Student: The target is a bacterial ribbon-helix-helix protein, CopG domain-containing.

Target sequence: MNADKVKVRLNFVVSPEVNEALETLAHKTGGTKTEVFRRAIALMEVVVDAKQQGKRIGIADKDQPLVTEIIGI

Starting binder: SSPLNITATFNMPEELVDGFLKKAKALELPDVTITRVQIGKNTVRITLTGSLFDVLAIVAIYRKEVEEDGDDDDDEINFKAKPKPASN

The two are predicted to dock like this:
């Protein structure tokens, strides 16, 4: 039989500070620590891809051009 | 204890390991420790230790190597928090 899509299993051991931040973010977003972490990984995929294409990552106020580069990934 | 350190552990097919490591090392993250252990006929376990941002960047490469499309909802993510260090 063919193998179907491989299920990804990620195991993290986090510091107490990271765990507390995840709990706070889960509360603020009305979700779970798992959902917060999944979103963080997805964001990092965008960041890594952009940097590999020679792009920079920035932040802007609403309706403004990007003027502040995020450094240090 | 380091305030933002994490350890990530995941499995991947052996044939993908060299490509993964090449891409991970290209990020030039010298403070991340990467180890690998053969755990089956064609399966390697990867362990990353380092800062949160650095480890997550490498996890993102891993997901892209083993996931072609967005079935991210099927991913299993498990957490264990380190105990706080004993004081005095």
């Amino acid at each position: 039989m063919n193998a179907d899509k491989v299920k990804v299993r990620l195991n993290f051991v986090v510091s107490p500070e990271v765990n507390e931040a995840l709990e706070t973010l889960a509360h603020k977003t009305g979700g779970t620590k798992t959902e917060v972490f999944r979103r963080a990984i997805a964001l990092m995929e965008v960041v890594v891809d952009a940097k590999q294409q020679g792009k920079r990552i920035g932040i802007a106020d609403k309706d403004q051009p990007l003027v502040t580069e995020i450094i240090g990934i | 204890s380091s305030p933002l350190n994490i350890t990530a552990t995941f499995n991947m097919p052996e044939e993908l390991v060299d490509g993964f490591l090449k891409k991970a090392k290209a990020l030039e993250l010298p403070d991340v420790t990467i180890t690998r252990v053969q755990i089956g006929k064609n399966t390697v376990r990867i362990t990353l230790t380092g800062s949160l941002f650095d480890v997550l960047a490498i996890v993102a490469i891993y997901r892209k190597e083993v996931e072609e499309d967005g079935d991210d909802d099927d991913d299993e993510i498990n957490f264990k928090a380190k105990p706080k260090p004993a004081s005095n």

Tutor: Every structure and binding effect here comes from a model's assessment of the interface, not from measurement.

Student: What happens with the binder mutations L4→I + I6→K + R63→E + F79→I?

Tutor: Originally, binder L4 touches target V18, I6 meets target F12, V14 and F37, and F79 sits against target F12, L22, T34 and F37. Binder R63 contacts target I41 and forms a salt bridge with E45. The variant is predicted to destabilize the complex severely, leaving no reliable pose. E63 may repel target E45, but the four effects cannot be separated.

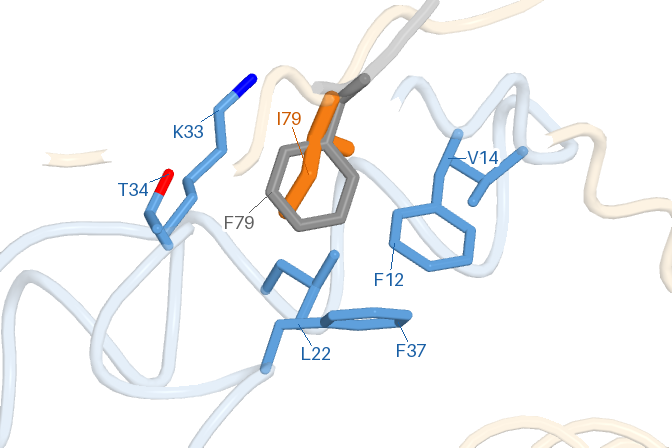
F79→I near target F12, L22 and F37, with the old side chain gray, the new one orange and target residues blue. Throughout, dashed lines are the polar contacts of just the one model drawn; only those that persist from model to model count as bonds in the text.

Student: And L56→Q + I61→L, in the binder's second helix?

Tutor: L56 rests on target F12 and F37, while I61 grazes target V48. This is expected to be a far weaker binder, and it cannot be placed with confidence. Polar glutamine probably suits that aromatic patch poorly, though I61→L could contribute.

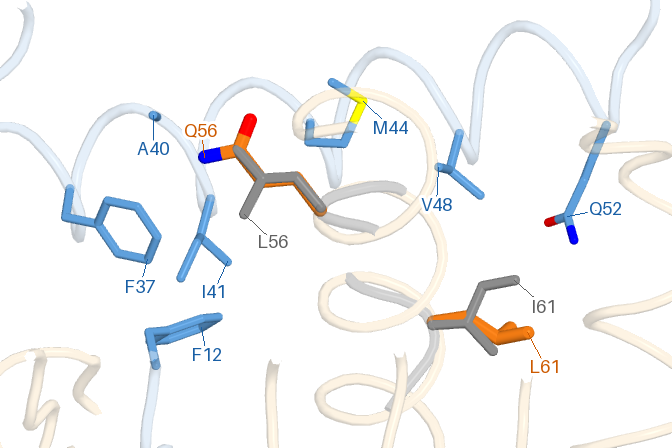
L56→Q + I61→L with target F12, F37, M44 and V48.

Student: What about S2→A + A81→L?

Tutor: Loop residue S2 has no lasting contact, and A81, on the fourth strand, touches target N19. Predicted affinity is about unchanged, so the starting design remains our template, the best design so far. A2 stays free, and the larger leucine still meets only target N19.

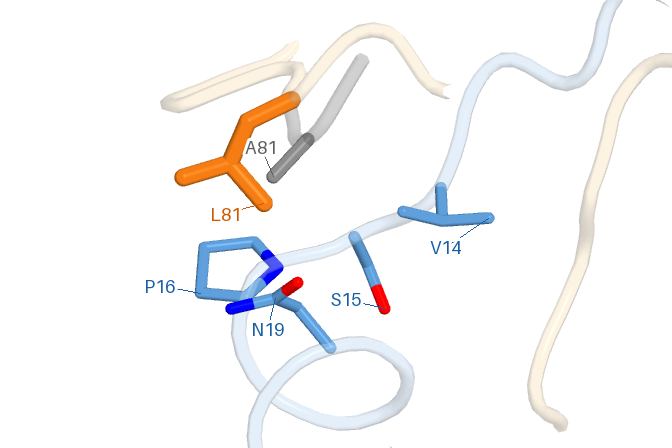
A81→L beside target V14, P16 and N19.

Student: How does P3→L + N5→P + R63→A + K80→T fare?

Tutor: The backbones of P3 and N5 hydrogen-bond to target S15, and P3 touches target E17. R63 pairs with target E45, while K80 makes backbone bonds to target F12 and V14. The variant underperforms badly in silico, with no trustworthy pose. Proline lacks a backbone NH and alanine cannot form a salt bridge, so either could be responsible.

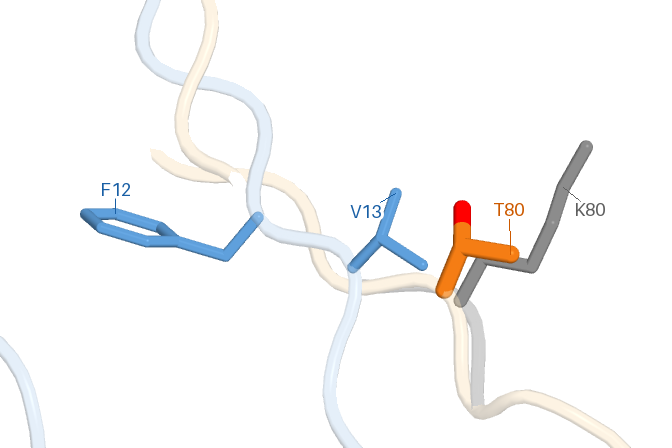
K80→T beside target F12 and V13.

Student: What does E67→K + K80→W do?

Tutor: E67, in a loop, only brushes target V8, and K80 has those backbone bonds. The pair is predicted to stabilize the complex and becomes the template. W80 preserves the bonds, K67 settles against target V8, and binder V66 gains target V6, though R63 loses target I41. Closer packing on that target loop may help, but neither mutation is tested alone.

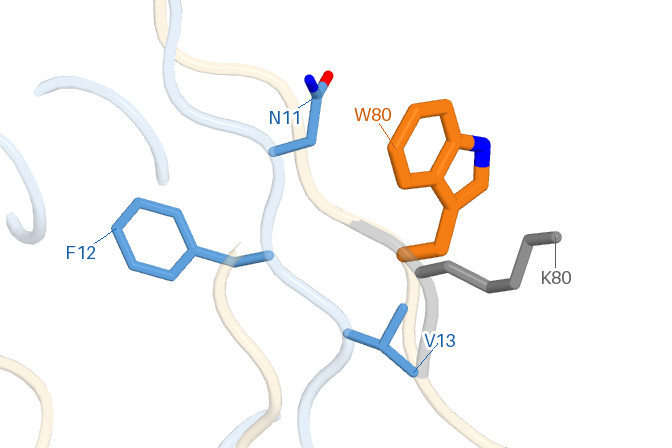
K80→W with target N11, F12 and V13.

Student: And I77→E + K82→M?

Tutor: I77, on the fourth strand, lies against target F12, T34 and R38. K82 touches target V13 and bonds to the backbone of V14. Expected affinity falls sharply. E77 merely skims target R38, while M82 contacts target V13, V14 and N19 without the backbone bond. Binder L52 and L56 also lose aromatic contacts. A charge at 77 likely disrupts hydrophobic packing, even with an arginine nearby.

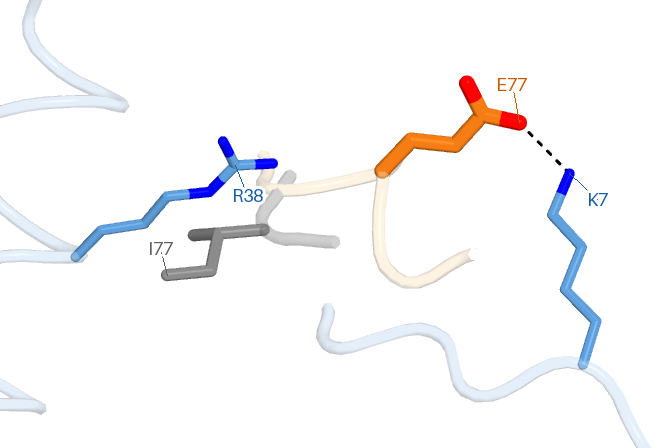
I77→E near target K7 and R38, with the old binder overlaid on the new pose.

Student: What comes of T7→F + V66→Y?

Tutor: T7, on the first strand, pairs with the backbone of target V13, and V66, ending the second helix, touches target V6. This variant underperforms in silico. F7 adds packing against target V13, but Y66 finds no steady partner and K67 loses target V8. Tyrosine may be too bulky beside that loop.

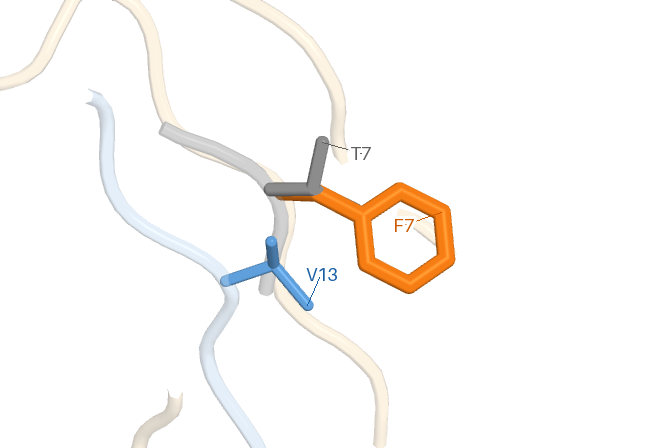
T7→F beside target V13.

Student: What about F79→I by itself?

Tutor: In the template, F79 contacts target F12, K33 and T34. The mutation is expected to enhance affinity and is carried forward. I79 nestles among target V14, L22, K33 and F37. A smaller, branched side chain probably fits this hollow better, and isoleucine also favors strands. This suggests that the first variant suffered from its other mutations, although the background differs.

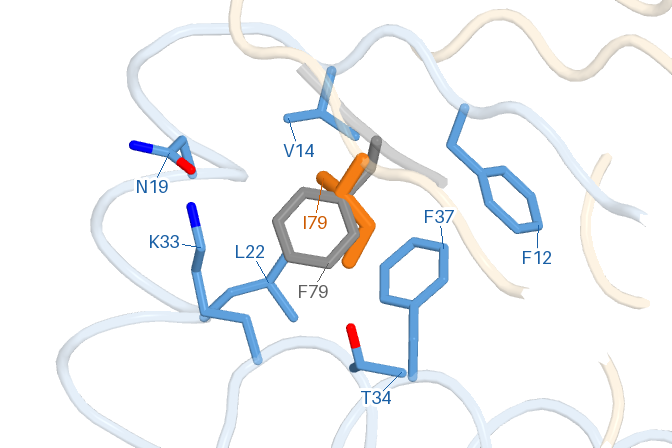
F79→I among target F12, V14, L22, K33 and F37.

Student: And I6→Q + D31→N + R63→K + N78→F?

Tutor: I6 touches target F12, V14 and V18, D31 has no stable contact, and R63 pairs with target E45. N78 hydrogen-bonds to target N11 and to the backbone of L10 and F12. The result is expected to be a stronger binder and becomes the template. Q6 bonds to the backbone of target S15, N31 stays free, and K63 keeps the salt bridge while packing against target E45. F78 retains the backbone bonds and leans on target N11. Binder L27, L52 and D72 also gain target V48, V18 and R38, respectively. The benefit may be spread over several sites.

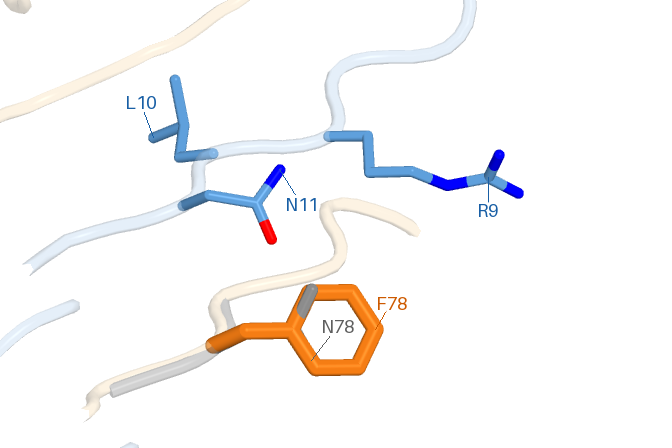
N78→F with target R9, L10 and N11.

Student: How about L4→N + Q6→F + A81→H + K82→Y?

Tutor: L4 now lacks a steady partner, Q6 bonds to target S15, A81 touches target N19, and K82 holds target V13 and V14. The set is predicted to destabilize the complex greatly. N4 stays free and H81 keeps target N19. F6 meets target F12, V14 and F37, and Y82 lies along target V13 through P16, but both positions lose their hydrogen bonds. Binder L52 and L56 lose target F37, perhaps because F6 crowds them out.

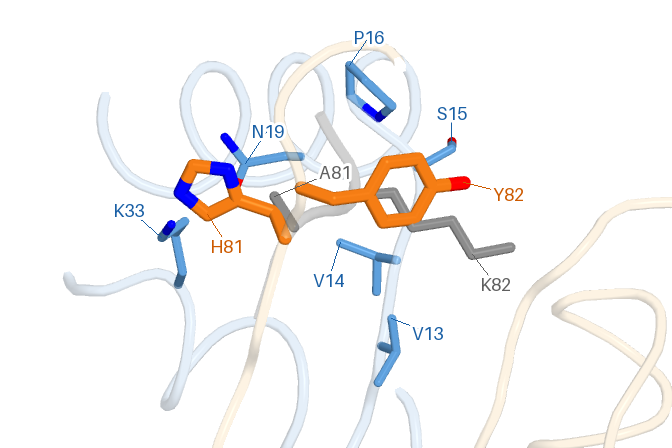
K82→Y + A81→H near target V13, V14, P16 and N19.

Student: What happens with L52→M + I77→R?

Tutor: L52, in the second helix, contacts target V18 and F37, and I77 contacts target F12, T34 and R38. The pair is expected to reduce affinity drastically, and no dependable pose emerges. Both charges at 77 now accompany large losses, suggesting a hydrophobic requirement, although each comes with another mutation.

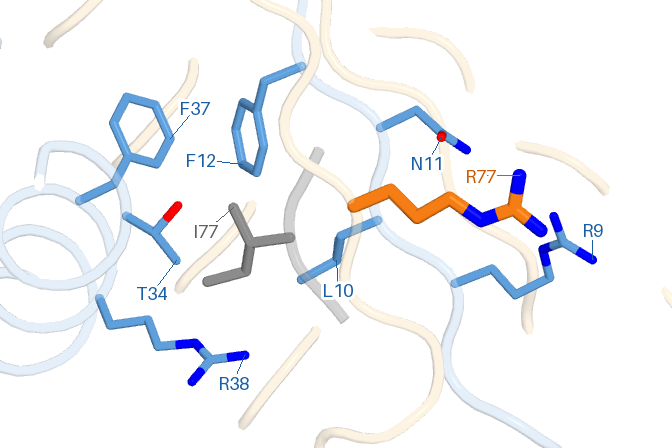
I77→R among target F12, T34, F37 and R38.

Student: And L4→K + Q6→Y + V59→M + D75→W?

Tutor: L4 is free and Q6 bonds to target S15. V59 fits against target L10, F12 and I41, while D75 touches target V8 and bonds through its backbone to target R38. The variant underperforms by a wide margin in silico. Larger side chains may overfill these sites, but without a credible pose, contacts cannot explain the loss.

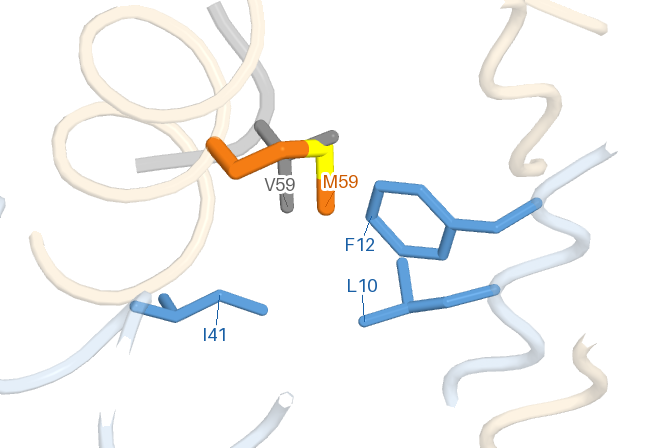
V59→M with target L10, F12 and I41.

Student: What does Q6→E + F78→N do?

Tutor: Q6 bonds to the backbone of target S15, and F78 rests on target N11 while pairing with L10 and F12. The variant performs about equally in silico, so the template stays. E6 keeps its bond, adds another to target S15 and touches V18. N78 preserves the pairing and hydrogen-bonds to target N11, while binder V66 loses target V6. The ring at 78 seems dispensable, unless the mutations offset each other.

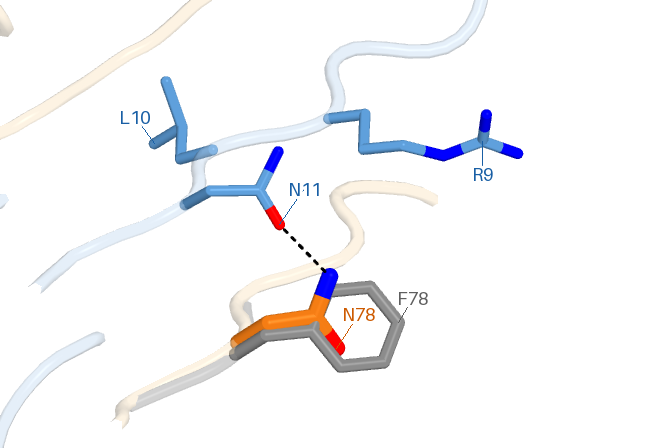
F78→N beside target R9, L10 and N11.

Student: What about V66→D + E76→D?

Tutor: V66 touches target V6. E76 lies against target K7 and R9, forms a salt bridge with R9, and pairs with the backbone of V8 and L10. A much weaker binder is expected. D66 only grazes target V8, and D76 keeps just the backbone bond to target L10. The salt bridge to target E45 shifts from binder K63 to K67. Aspartate is plausibly too short at 76 and too polar at 66.

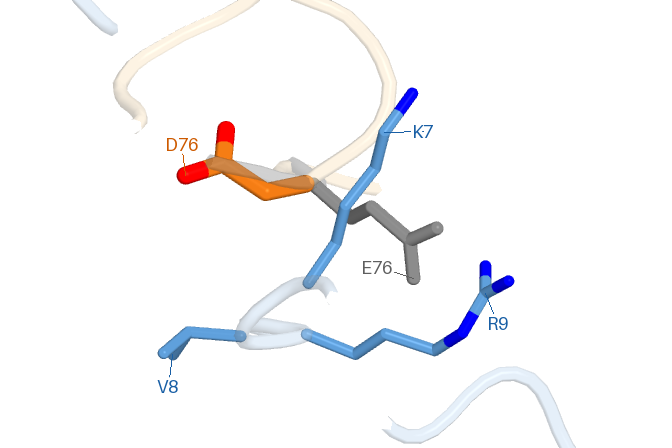
E76→D with target K7, V8 and R9.

Student: And L56→D + K63→R?

Tutor: L56 sits against target F12, F37 and M44, and K63 pairs with target E45. This is predicted to destabilize the complex severely, with no convincing pose. Earlier templates tolerate R63, so the likelier cause is burying aspartate's charge in a hydrophobic patch.

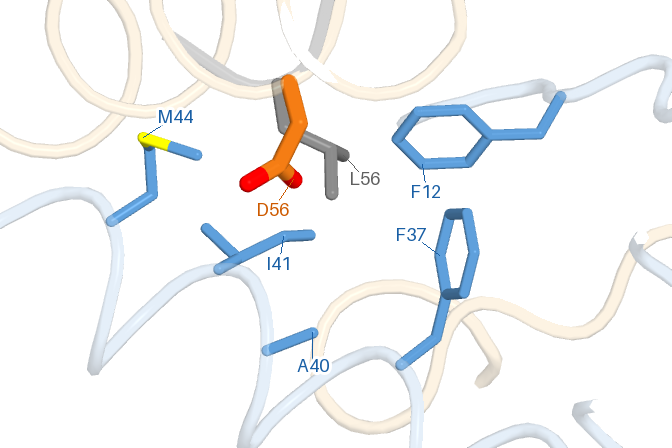
L56→D near target F12, F37 and M44, with the variant overlaid on the earlier pose.

Student: How does S2→N fare?

Tutor: S2 has no persistent target contact. Expected affinity is essentially unchanged, and the template is kept. N2 finds no partner either, so this position probably matters little.

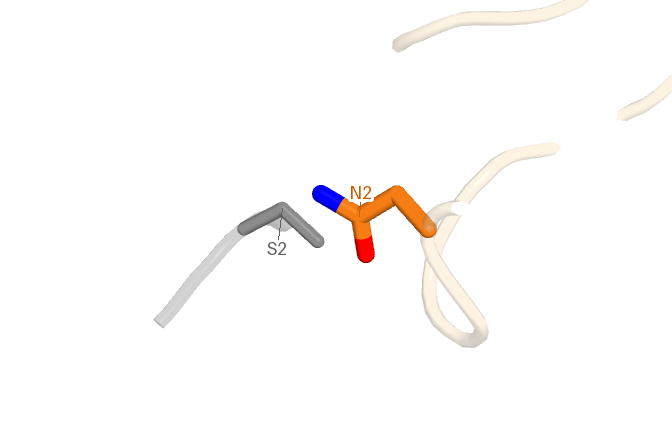
S2→N, with the old binder overlaid on the new pose and no target residue close enough to draw.

Student: Which design is best overall?

Tutor: The one carrying I6→Q + D31→N + R63→K + E67→K + N78→F + F79→I + K80→W. It far outperforms the start in silico, with a confidently predicted interface.

Final binder: SSPLNQTATFNMPEELVDGFLKKAKALELPNVTITRVQIGKNTVRITLTGSLFDVLAIVAIYKKEVKEDGDDDDDEIFIWAKPKPASN

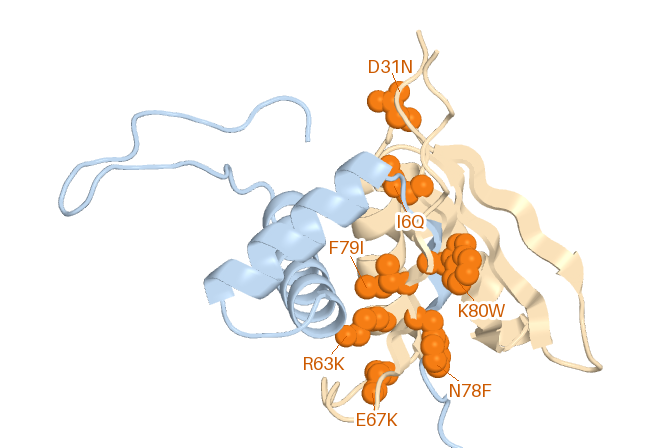
The final complex, with the target pale blue, the binder pale orange and side chains that differ from the start as orange spheres.

Student: What does this target want from a binder?

Tutor: The predictions favor backbone pairing on both sides of the target's strand, through binder positions 7 and 9 on one edge and 76, 78, 80 and 82 on the other. They also favor aliphatic side chains at binder 52, 56, 59, 77 and 79, covering the surface around target F12 and F37. Isoleucine at 79 is the only gain traced to a single mutation.

Around that core, the preferred designs have a hydrogen-bonding side chain at 6 for target S15, valine at 66 near target V6, positive charges at 63 and 64 for target E45 and D49, and glutamate at 76 for target R9. The predictions argue against polar or charged residues at binder 56, charges at 77, aromatics at 6, tyrosine or aspartate at 66, and a shorter acid at 76, though all these warnings come from combined mutations.